Reading a nanobody interface on a BlaI/MecI/CopY family regulator, one mutant at a time

The target is a BlaI/MecI/CopY family transcriptional regulator from Angelakisella massiliensis, and the binder is a nanobody, numbered here sequentially along its chain.

Target sequence: MTIPKKKLSDSELEIMLAVWDAGRPITGSEILQQIRQKRTWALSTLMTVLTRLVEKGYLACDRSTRNNLYSPLVEEEEYKEEESRSFLHRMYGNSLPSLISCLYKSGAIGDKDLEELQDFLDQAQKEE

Starting nanobody: EVQLVESGGGLVQAGGSLRLSCVASGILLELHRNAWYRQPPGNERDWVATITKYKTNYADSVKGRFTVSRDNAKNTLYLQMNSLEPEDTATYYCWDAGEVIWGQGTLVTVSS

This is the structural model for those sequences.
């Protein structure tokens, strides 16, 4: 089982995005420096979130060094696949056209986005 | 028992190449993130490379010269080291995130 059953909160996801972006094991202080670039973070809040992520099975923590090193147990690609599939199922009955229609009708995406989607579809079919 | 065993280290002249192997037992490397580290004499362990099912990442000092790969059928992690320099001299360790476990290391010496 590569995906834990408990979902990520918004704050937990923010931390995981920083860890995934690092591409290497990373210390708590390095994580703090990265996430503080976007908004205010208390150190105590970060430590609480890191503890929860380890408990949930999203992070491994190597405590054998002077500073704890964190690494993802769940890769970003795995998380995106699961969350995207789940969202499409729950909200759109597994209909990608329904999702695209919703975004287009609302103005969230436009004709340029549809052109980019068409380019993607053309490329995917050629590689088959 | 869970263990990682590195091999392939040795003495090589600058500009040369060497391929390290890390054989895992008791775990499947493919399930989690794996990494190579190195410890130069008298220094701390430095991260070298990371591999997942999806991608690889490298330290700037080795990018373009080193390649990490793995053979899931053999449960083995590899580090291909090209254009070796004397500063690459170190004990090289493999690492698995799932069990948070290190190998015993293999010594690489690059002579000038």
């Amino acid at each position: 089982m590569t995906i834990p059953k408990k979902k990520l909160s918004d704050s937990e996801l923010e931390i995981m995005l920083a860890v995934w972006d690092a591409g290497r094991p990373i210390t708590g202080s390095e994580i703090l420096q990265q996430i503080r670039q976007k908004r205010t973070w208390a150190l105590s809040t970060l430590m609480t979130v890191l503890t929860r992520l380890v408990e949930k099975g999203y992070l491994a923590c190597d405590r054998s060094t002077r500073n704890n090193l964190y690494s993802p147990l769940v890769e970003e690609e795995e998380y995106k696949e699961e969350e995207s599939r789940s969202f499409l199922h729950r909200m759109y009955g597994n209909s990608l056209p329904s999702l695209i229609s919703c975004l287009y009708k609302s103005g969230a995406i436009g004709d340029k986005d549809l052109e980019e989607l068409q380019d993607f579809l053309d490329q995917a079919q050629k590689e088959e | 028992e869970v263990q990682l065993v590195e091999s392939g280290g040795g003495l090589v002249q600058a500009g040369g190449s060497l391929r390290l192997s890390c054989v895992a037992s008791g775990i499947l490397l493919e399930l989690h993130r794996n990494a190579w580290y190195r410890q130069p004499p008298g220094n701390e362990r430095d991260w070298v490379a990371t591999i997942t099912k999806y991608k690889t990442n490298y330290a700037d000092s080795v990018k373009g010269r080193f390649t990490v790969s793995r053979d899931n059928a053999k449960n083995t992690l590899y580090l291909q080291m090209n254009s070796l320099e004397p500063e690459d001299t170190a004990t090289y360790y493999c690492w698995d995130a799932g069990e948070v476990i290190w190998g015993q290391g293999t010594l690489v010496t690059v002579s000038s």

Every structure and every binding effect described here is computed from structure-based predictions; none has been measured.

Could K55L cost the binder some of its grip on the target? K55 sits in CDR2 of the starting design, the first current lead, where its positive charge forms a salt bridge with the target's E77. The substitution puts an uncharged, greasy leucine there.

Result: Yes, the predicted grip loosens, and by a large margin, so the starting design stays in the lead. The model finds no reliable placement for L55. A likely reason is that leucine cannot replace lysine's charge beside an acidic residue.

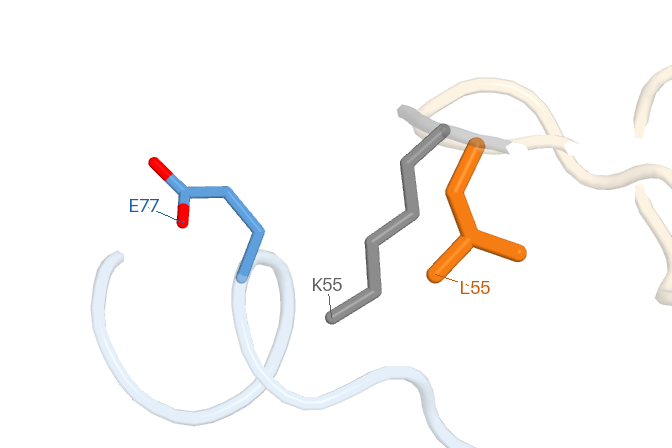
Close-up of K55L, with the old side chain in gray, the new one in orange and the target's E77 in blue. Here and below, any dashes link polar atoms that lie close in one sampled model; the text follows the consensus of the predictions, so the two can differ.

Up, down, or flat: binding after Y54R, A97I and G98M together? In the current lead, Y54 in CDR2 lies against the target's E75, E77 and E78. In CDR3, A97 has only light contact with A60, S71, P72 and L73, and G98 with L73.

Result: Down, and steeply, in the prediction. The lead is unchanged. None of the three new side chains gets a trustworthy position, so the contacts cannot say which substitution does the harm. Bulk added at two small CDR3 residues is one possible cause.

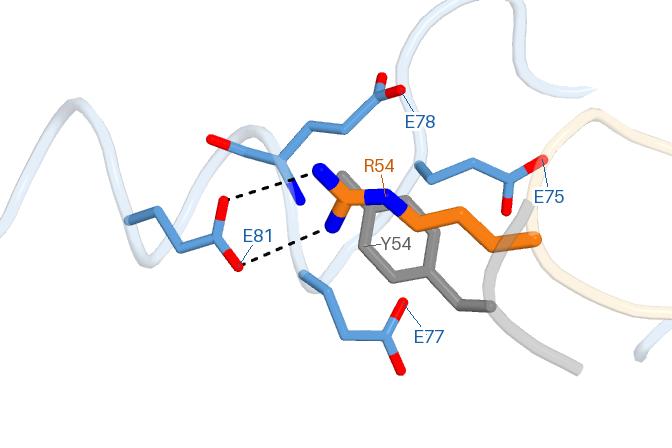
Close-up of Y54R, with the target's E75, E77, E78 and E81.

Is binding gained or reduced with R33Y, Y54K and N57Q? R33 in CDR1 packs against the target's P72 and forms a salt bridge with E75. Y54 covers E75, E77 and E78, while N57 in CDR2 rests on G23.

Result: Reduced, by a large predicted margin, and the lead holds. The model is unsure how this mutant docks, so no new contacts can be read. Losing R33's charge opposite E75 may contribute, but the three substitutions cannot be separated.

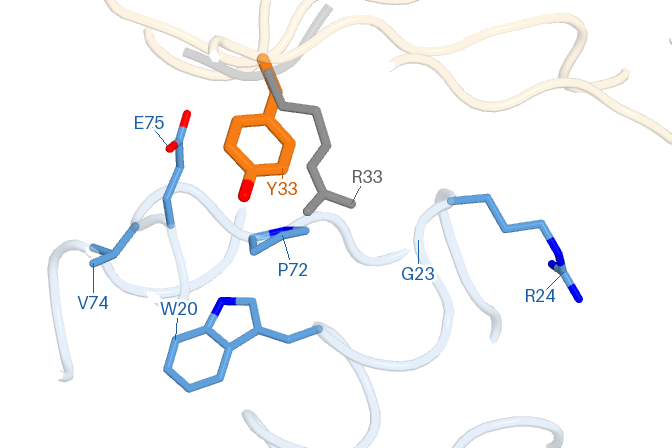
Close-up of R33Y, with the target's W20, G23, R24, P72, V74 and E75.

Evaluate how Y54L plus V100Y affects this binder compared with the current lead. Y54 spans the target's E75, E77 and E78, and V100 in CDR3 packs on D62.

Result: It probably underperforms the lead by a wide margin, and is set aside. Neither new side chain is placed with confidence. Leucine lacks tyrosine's polar hydroxyl, which may suit an acidic surface poorly, but the larger residue at 100 could equally be to blame.

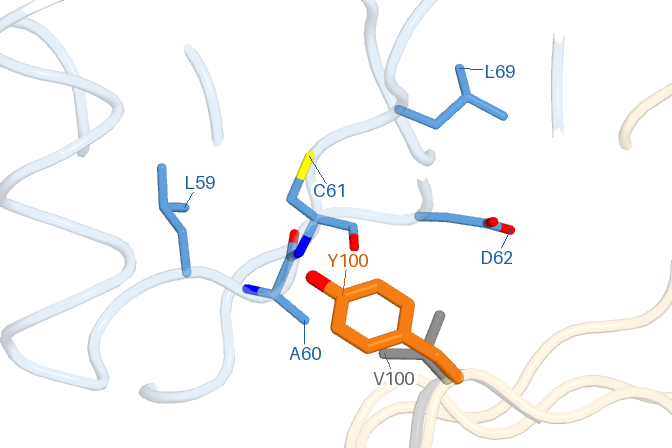
Close-up of V100Y, laid onto the earlier design's pose, with the target's L59, A60, C61, D62 and L69.

Could T52G, Y54R and T56P cost the binder some of its grip? All three sit in CDR2. T52 packs on the target's E75, Y54 on E75, E77 and E78, and T56 makes no steady contact.

Result: No, the predicted grip tightens, and this mutant becomes the current lead. G52 and P56 touch nothing steadily, and R54 only grazes E77. Elsewhere, K53 gains a salt bridge with E78, N57 a hydrogen bond to the backbone of G23, and W102 one to S64, while T50 loses its bond to G23's backbone. The K53 bridge may help, since it pairs opposite charges, but credit belongs to the trio as a whole.

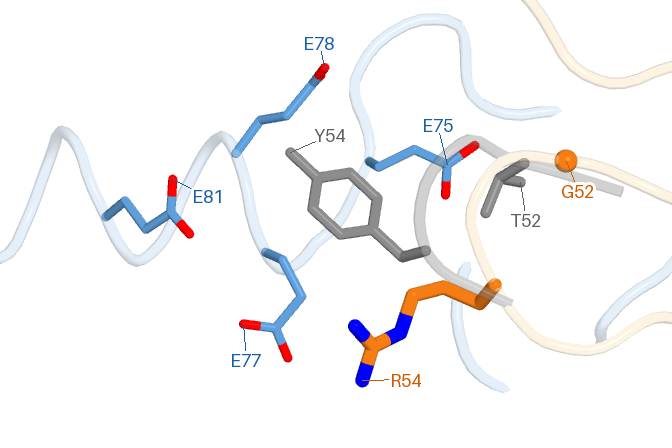
Close-up of Y54R and T52G, with the target's E75, E77, E78 and E81.

Up, down, or flat: binding after H32Y? H32, in CDR1 of the new lead, packs on the target's L73.

Result: Up, in the prediction, and the mutant is carried forward. Y32 keeps L73 and adds contact with M1. Tyrosine's larger aromatic ring probably suits these two hydrophobic residues better, and as the only substitution it can take the credit.

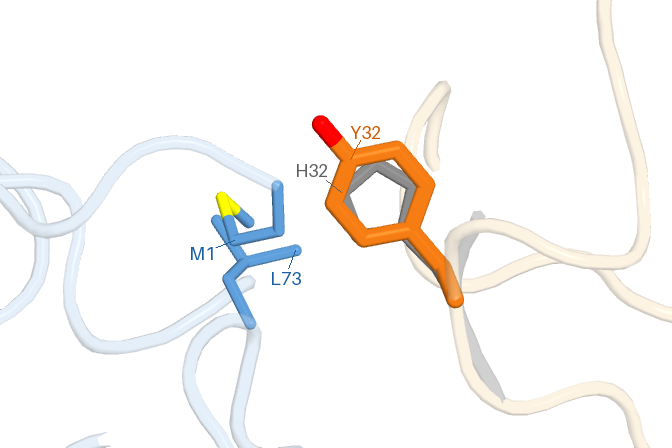
Close-up of H32Y, with the target's M1 and L73.

Is binding gained or reduced with R54Y and P56T? Both return CDR2 positions to their starting residues, while G52 and Y32 stay. In the lead, R54 packs on the target's E77 and forms a salt bridge with it; P56 has no steady contact.

Result: Gained, the model predicts, and this becomes the current lead. Y54 again spans E75, E77 and E78, R33 also packs on E75, and T50 regains its hydrogen bond to G23's backbone. Broader contact may outweigh the lost charge pair, though the two substitutions arrived together.

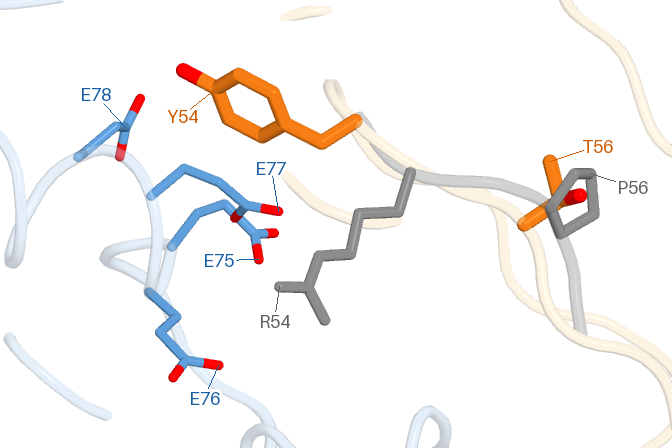
Close-up of R54Y and P56T, with the target's E75, E76, E77 and E78.

Evaluate how Y54R plus V100N affects this binder compared with the current lead. Y54 packs on the target's E75, E77 and E78, and V100 on D62.

Result: It probably falls far short of the lead, which stays as it was. The predicted pose is too uncertain to show what R54 or N100 does. Losing valine's hydrophobic surface may matter, but the pair cannot be untangled.

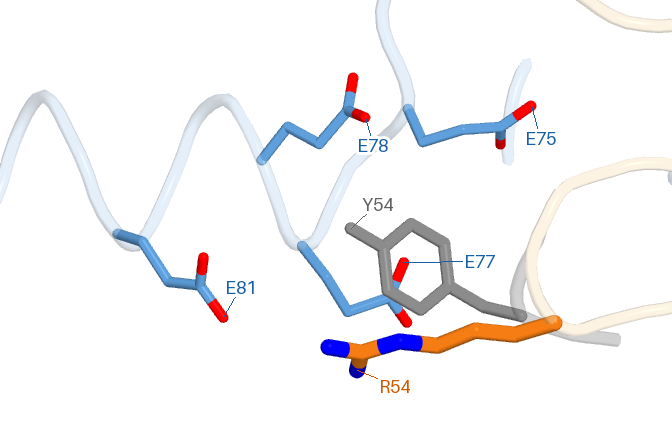
Close-up of Y54R, with the target's E75, E77, E78 and E81.

Could T50M and W95L cost the binder some of its grip? T50 in CDR2 hydrogen-bonds to the backbone of the target's G23. W95 in CDR3 packs on P25 and S71 and hydrogen-bonds to D62.

Result: No, the predicted grip stays about as before, and the lead is kept. M50 packs on G23, while L95 keeps only a light touch on P25. N57 trades its packing on G23 for a hydrogen bond to that residue's backbone, and W102 loses its bond to S64. Gains and losses may roughly cancel.

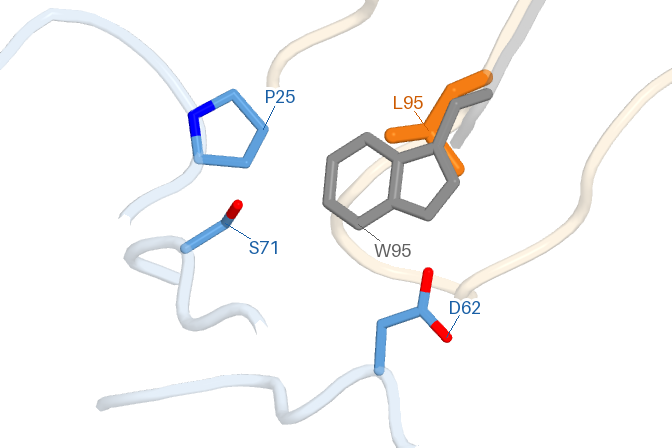
Close-up of W95L, with the target's P25, D62 and S71.

Up, down, or flat: binding after Y32T? Y32 packs on the target's M1 and L73.

Result: Down, in the prediction, so tyrosine stays. T32 makes only slight contact with L73 and none with M1. Threonine is probably too small, and it has no aromatic ring to cover the pair.

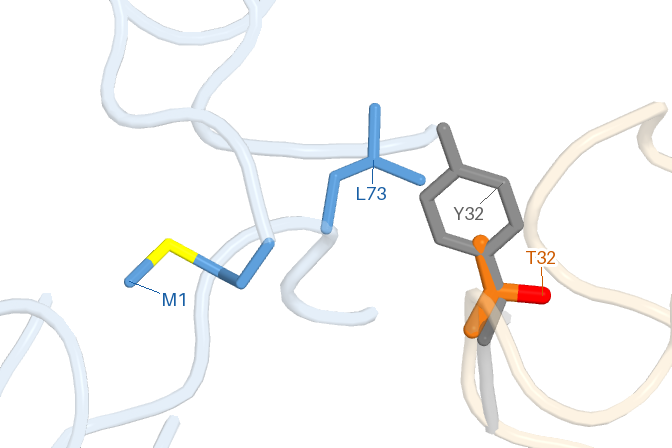
Close-up of Y32T, with the target's M1 and L73.

Is binding gained or reduced with N57L and G98A? N57 packs on the target's G23, and G98 lies lightly against L73.

Result: Reduced, by a large predicted margin, and the lead holds. Both new residues keep their predecessors' contacts, yet W95 and W102 lose their hydrogen bonds to D62. Those losses may explain part of the drop, but not which substitution causes them.

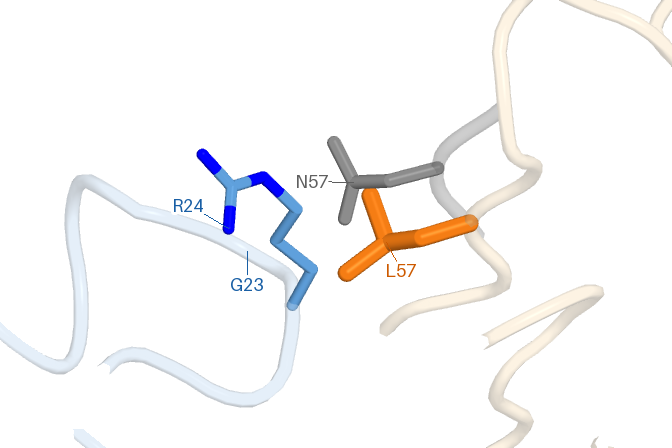
Close-up of N57L, with the target's G23 and R24.

Evaluate how L31F affects this binder compared with the current lead. L31 in CDR1 only skims the target's M1.

Result: It probably matches the lead, which is retained. F31 skims M1 in the same way, so the extra aromatic surface apparently finds little to cover.

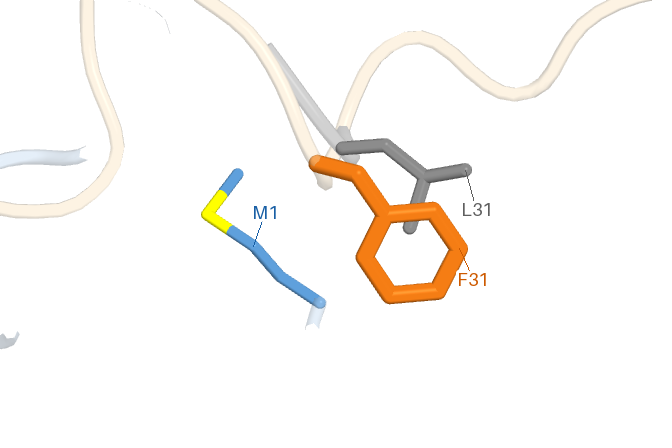
Close-up of L31F, with the target's M1.

Could W95N cost the binder some of its grip? W95 packs on the target's P25 and S71 and hydrogen-bonds to D62.

Result: Yes, the predicted grip loosens greatly, and W95 is kept. No dependable pose emerges for N95. Asparagine is polar but small, and probably cannot replace tryptophan's broad hydrophobic surface.

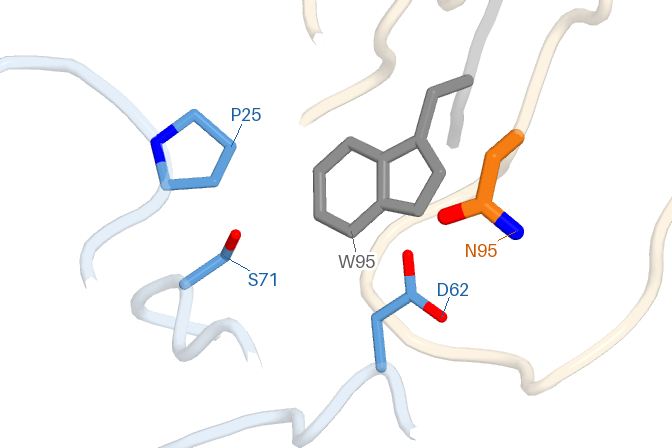
Close-up of W95N, with the target's P25, D62 and S71.

Up, down, or flat: binding after V100P? V100 packs on the target's D62.

Result: Flat, in the prediction, and the lead does not change. P100 still packs on D62, and W102 newly packs on T65. Proline and valine are both compact and nonpolar, which may be why the swap is tolerated.

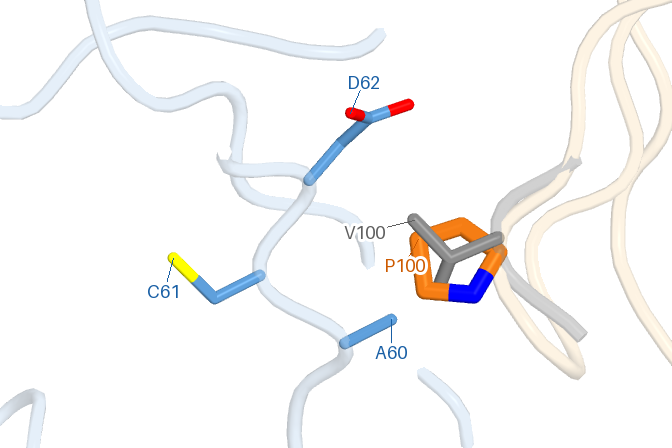
Close-up of V100P, with the target's A60, C61 and D62.

Is binding gained or reduced with Y32H, R33M and Y54R? Y32 packs on the target's M1 and L73. R33 packs on P72 and E75 and forms a salt bridge with E75, and Y54 covers E75, E77 and E78.

Result: Reduced, the model predicts, so the lead remains. H32 keeps only L73, M33 packs on P25 and P72, and R54 packs on E77 and bridges to E81. K53 gains packing on E75 and E78 plus a hydrogen bond from its backbone to E75, while Y37 leaves P25. The new charge contacts apparently don't make up for what is lost.

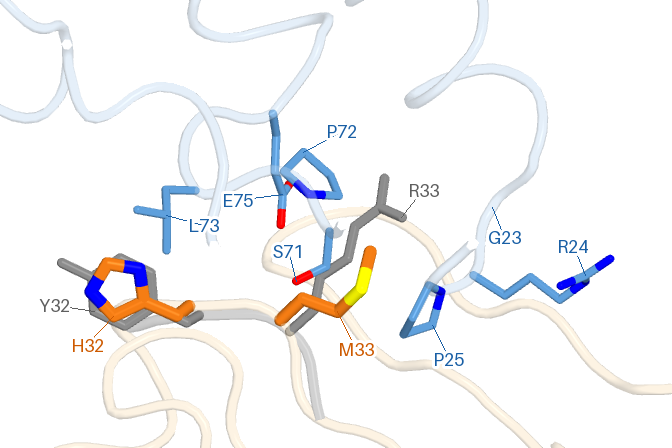
Close-up of R33M and Y32H, with the target's G23, R24, P25, S71, P72, L73 and E75.

Evaluate how Y32F plus K53N affects this binder compared with the current lead. Y32 packs on the target's M1 and L73, and K53 in CDR2 forms a salt bridge with E78.

Result: It probably underperforms the lead, which stays. F32 keeps both of its neighbors, but N53 has no steady contact. Losing lysine's charge opposite E78 is the likelier cause, though the missing tyrosine hydroxyl isn't ruled out.

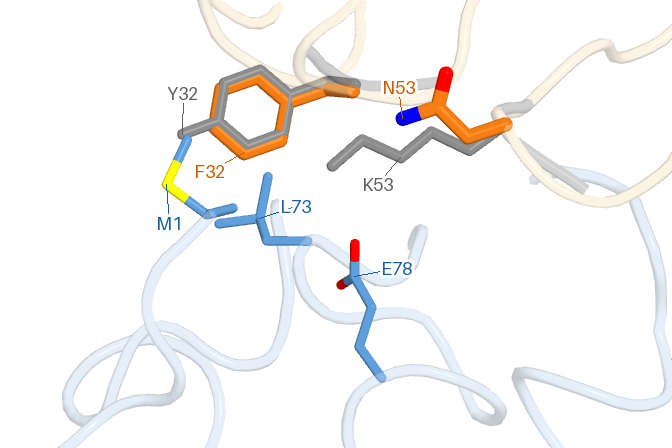
Close-up of Y32F and K53N, with the target's M1, L73 and E78.

Could W95L and G98V cost the binder some of its grip? W95 packs on the target's P25 and S71 and hydrogen-bonds to D62, and G98 lightly meets L73.

Result: Yes, the predicted grip loosens severely, and the lead stands. The modelled pose is too doubtful to read contacts from. Since W95L alongside T50M came out level, the bulkier residue at 98 is a suspect, but not a proven one.

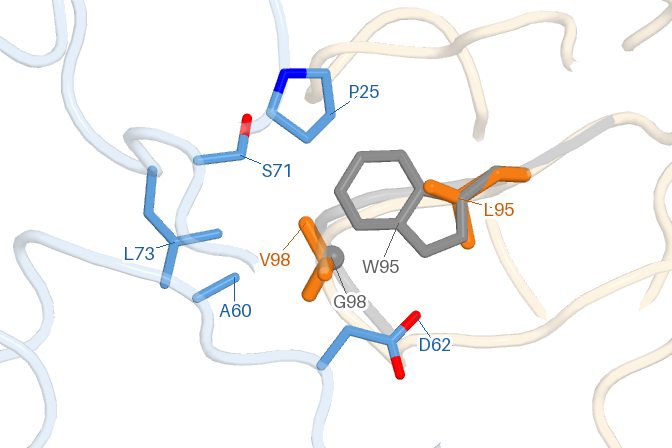
Close-up of W95L and G98V, laid onto the earlier design's pose, with the target's P25, A60, D62, S71 and L73.

Up, down, or flat: binding after E30H, R33M and G52T? E30 in CDR1 and G52 in CDR2 have no steady contact. R33 packs on the target's P72 and E75 and forms a salt bridge with E75.

Result: Flat, in the prediction, and the lead is not replaced. H30 still touches nothing steadily, M33 packs on R24, P25 and P72, and T52 packs on E75. T50 packs on G23 and N57 hydrogen-bonds to its backbone, but K53 loses its bridge to E78. New packing may offset the lost charge pairs.

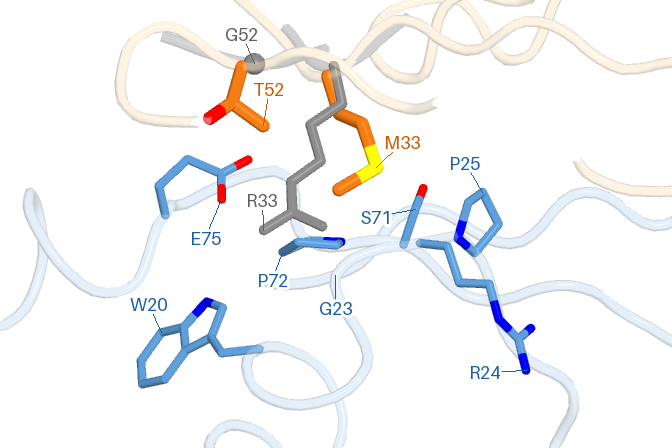
Close-up of R33M and G52T, with the target's W20, G23, R24, P25, S71, P72 and E75.

The best design overall is therefore the lead set by R54Y and P56T. It differs from the starting nanobody only by T52G and H32Y, and is predicted to bind far better.

Final nanobody: EVQLVESGGGLVQAGGSLRLSCVASGILLELYRNAWYRQPPGNERDWVATIGKYKTNYADSVKGRFTVSRDNAKNTLYLQMNSLEPEDTATYYCWDAGEVIWGQGTLVTVSS

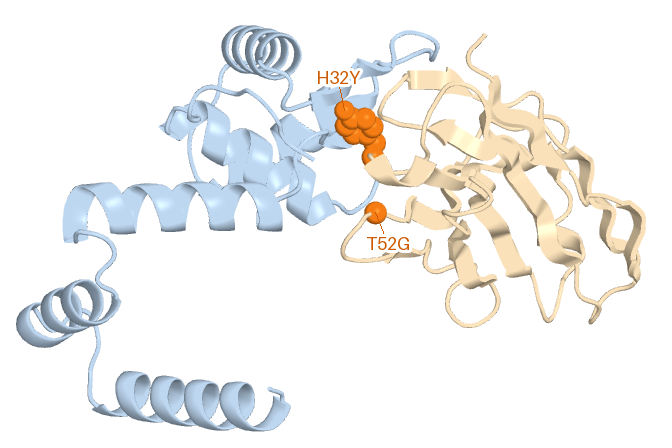
The whole final complex, with the target in pale blue, the binder in pale orange and the side chains that differ from the start as orange spheres.

What does this target want from a binder? At position 32, the predictions favor an aromatic side chain over M1 and L73: tyrosine beats histidine and threonine in single swaps, while phenylalanine was tried only alongside K53N. Facing the acidic stretch E75, E77 and E78, they favor tyrosine at 54 with lysine at 53. Arginine at 54 appeared in one improved mutant, but restoring tyrosine together with T56 improved it further. Lysine at 55 mattered in the starting design, although its bridge to E77 is not among the final design's confident contacts. Arginine at 33 pairs well with E75, yet methionine was tolerated in one combination, so its charge may not be essential.

Around P25, S71 and D62, position 95 wants a large hydrophobic side chain, ideally tryptophan. Asparagine fails there alone, and leucine's results depend on its partners. Position 100 accepts compact, nonpolar valine or proline; tyrosine and asparagine appeared only in poor combinations. Keeping N57 and G98 is the cautious choice, since every mutant that changed either fell far behind, though never through that change alone. Above all, avoid giving up positive charge near the glutamates or aromatic surface at 32 and 95 without something to replace it.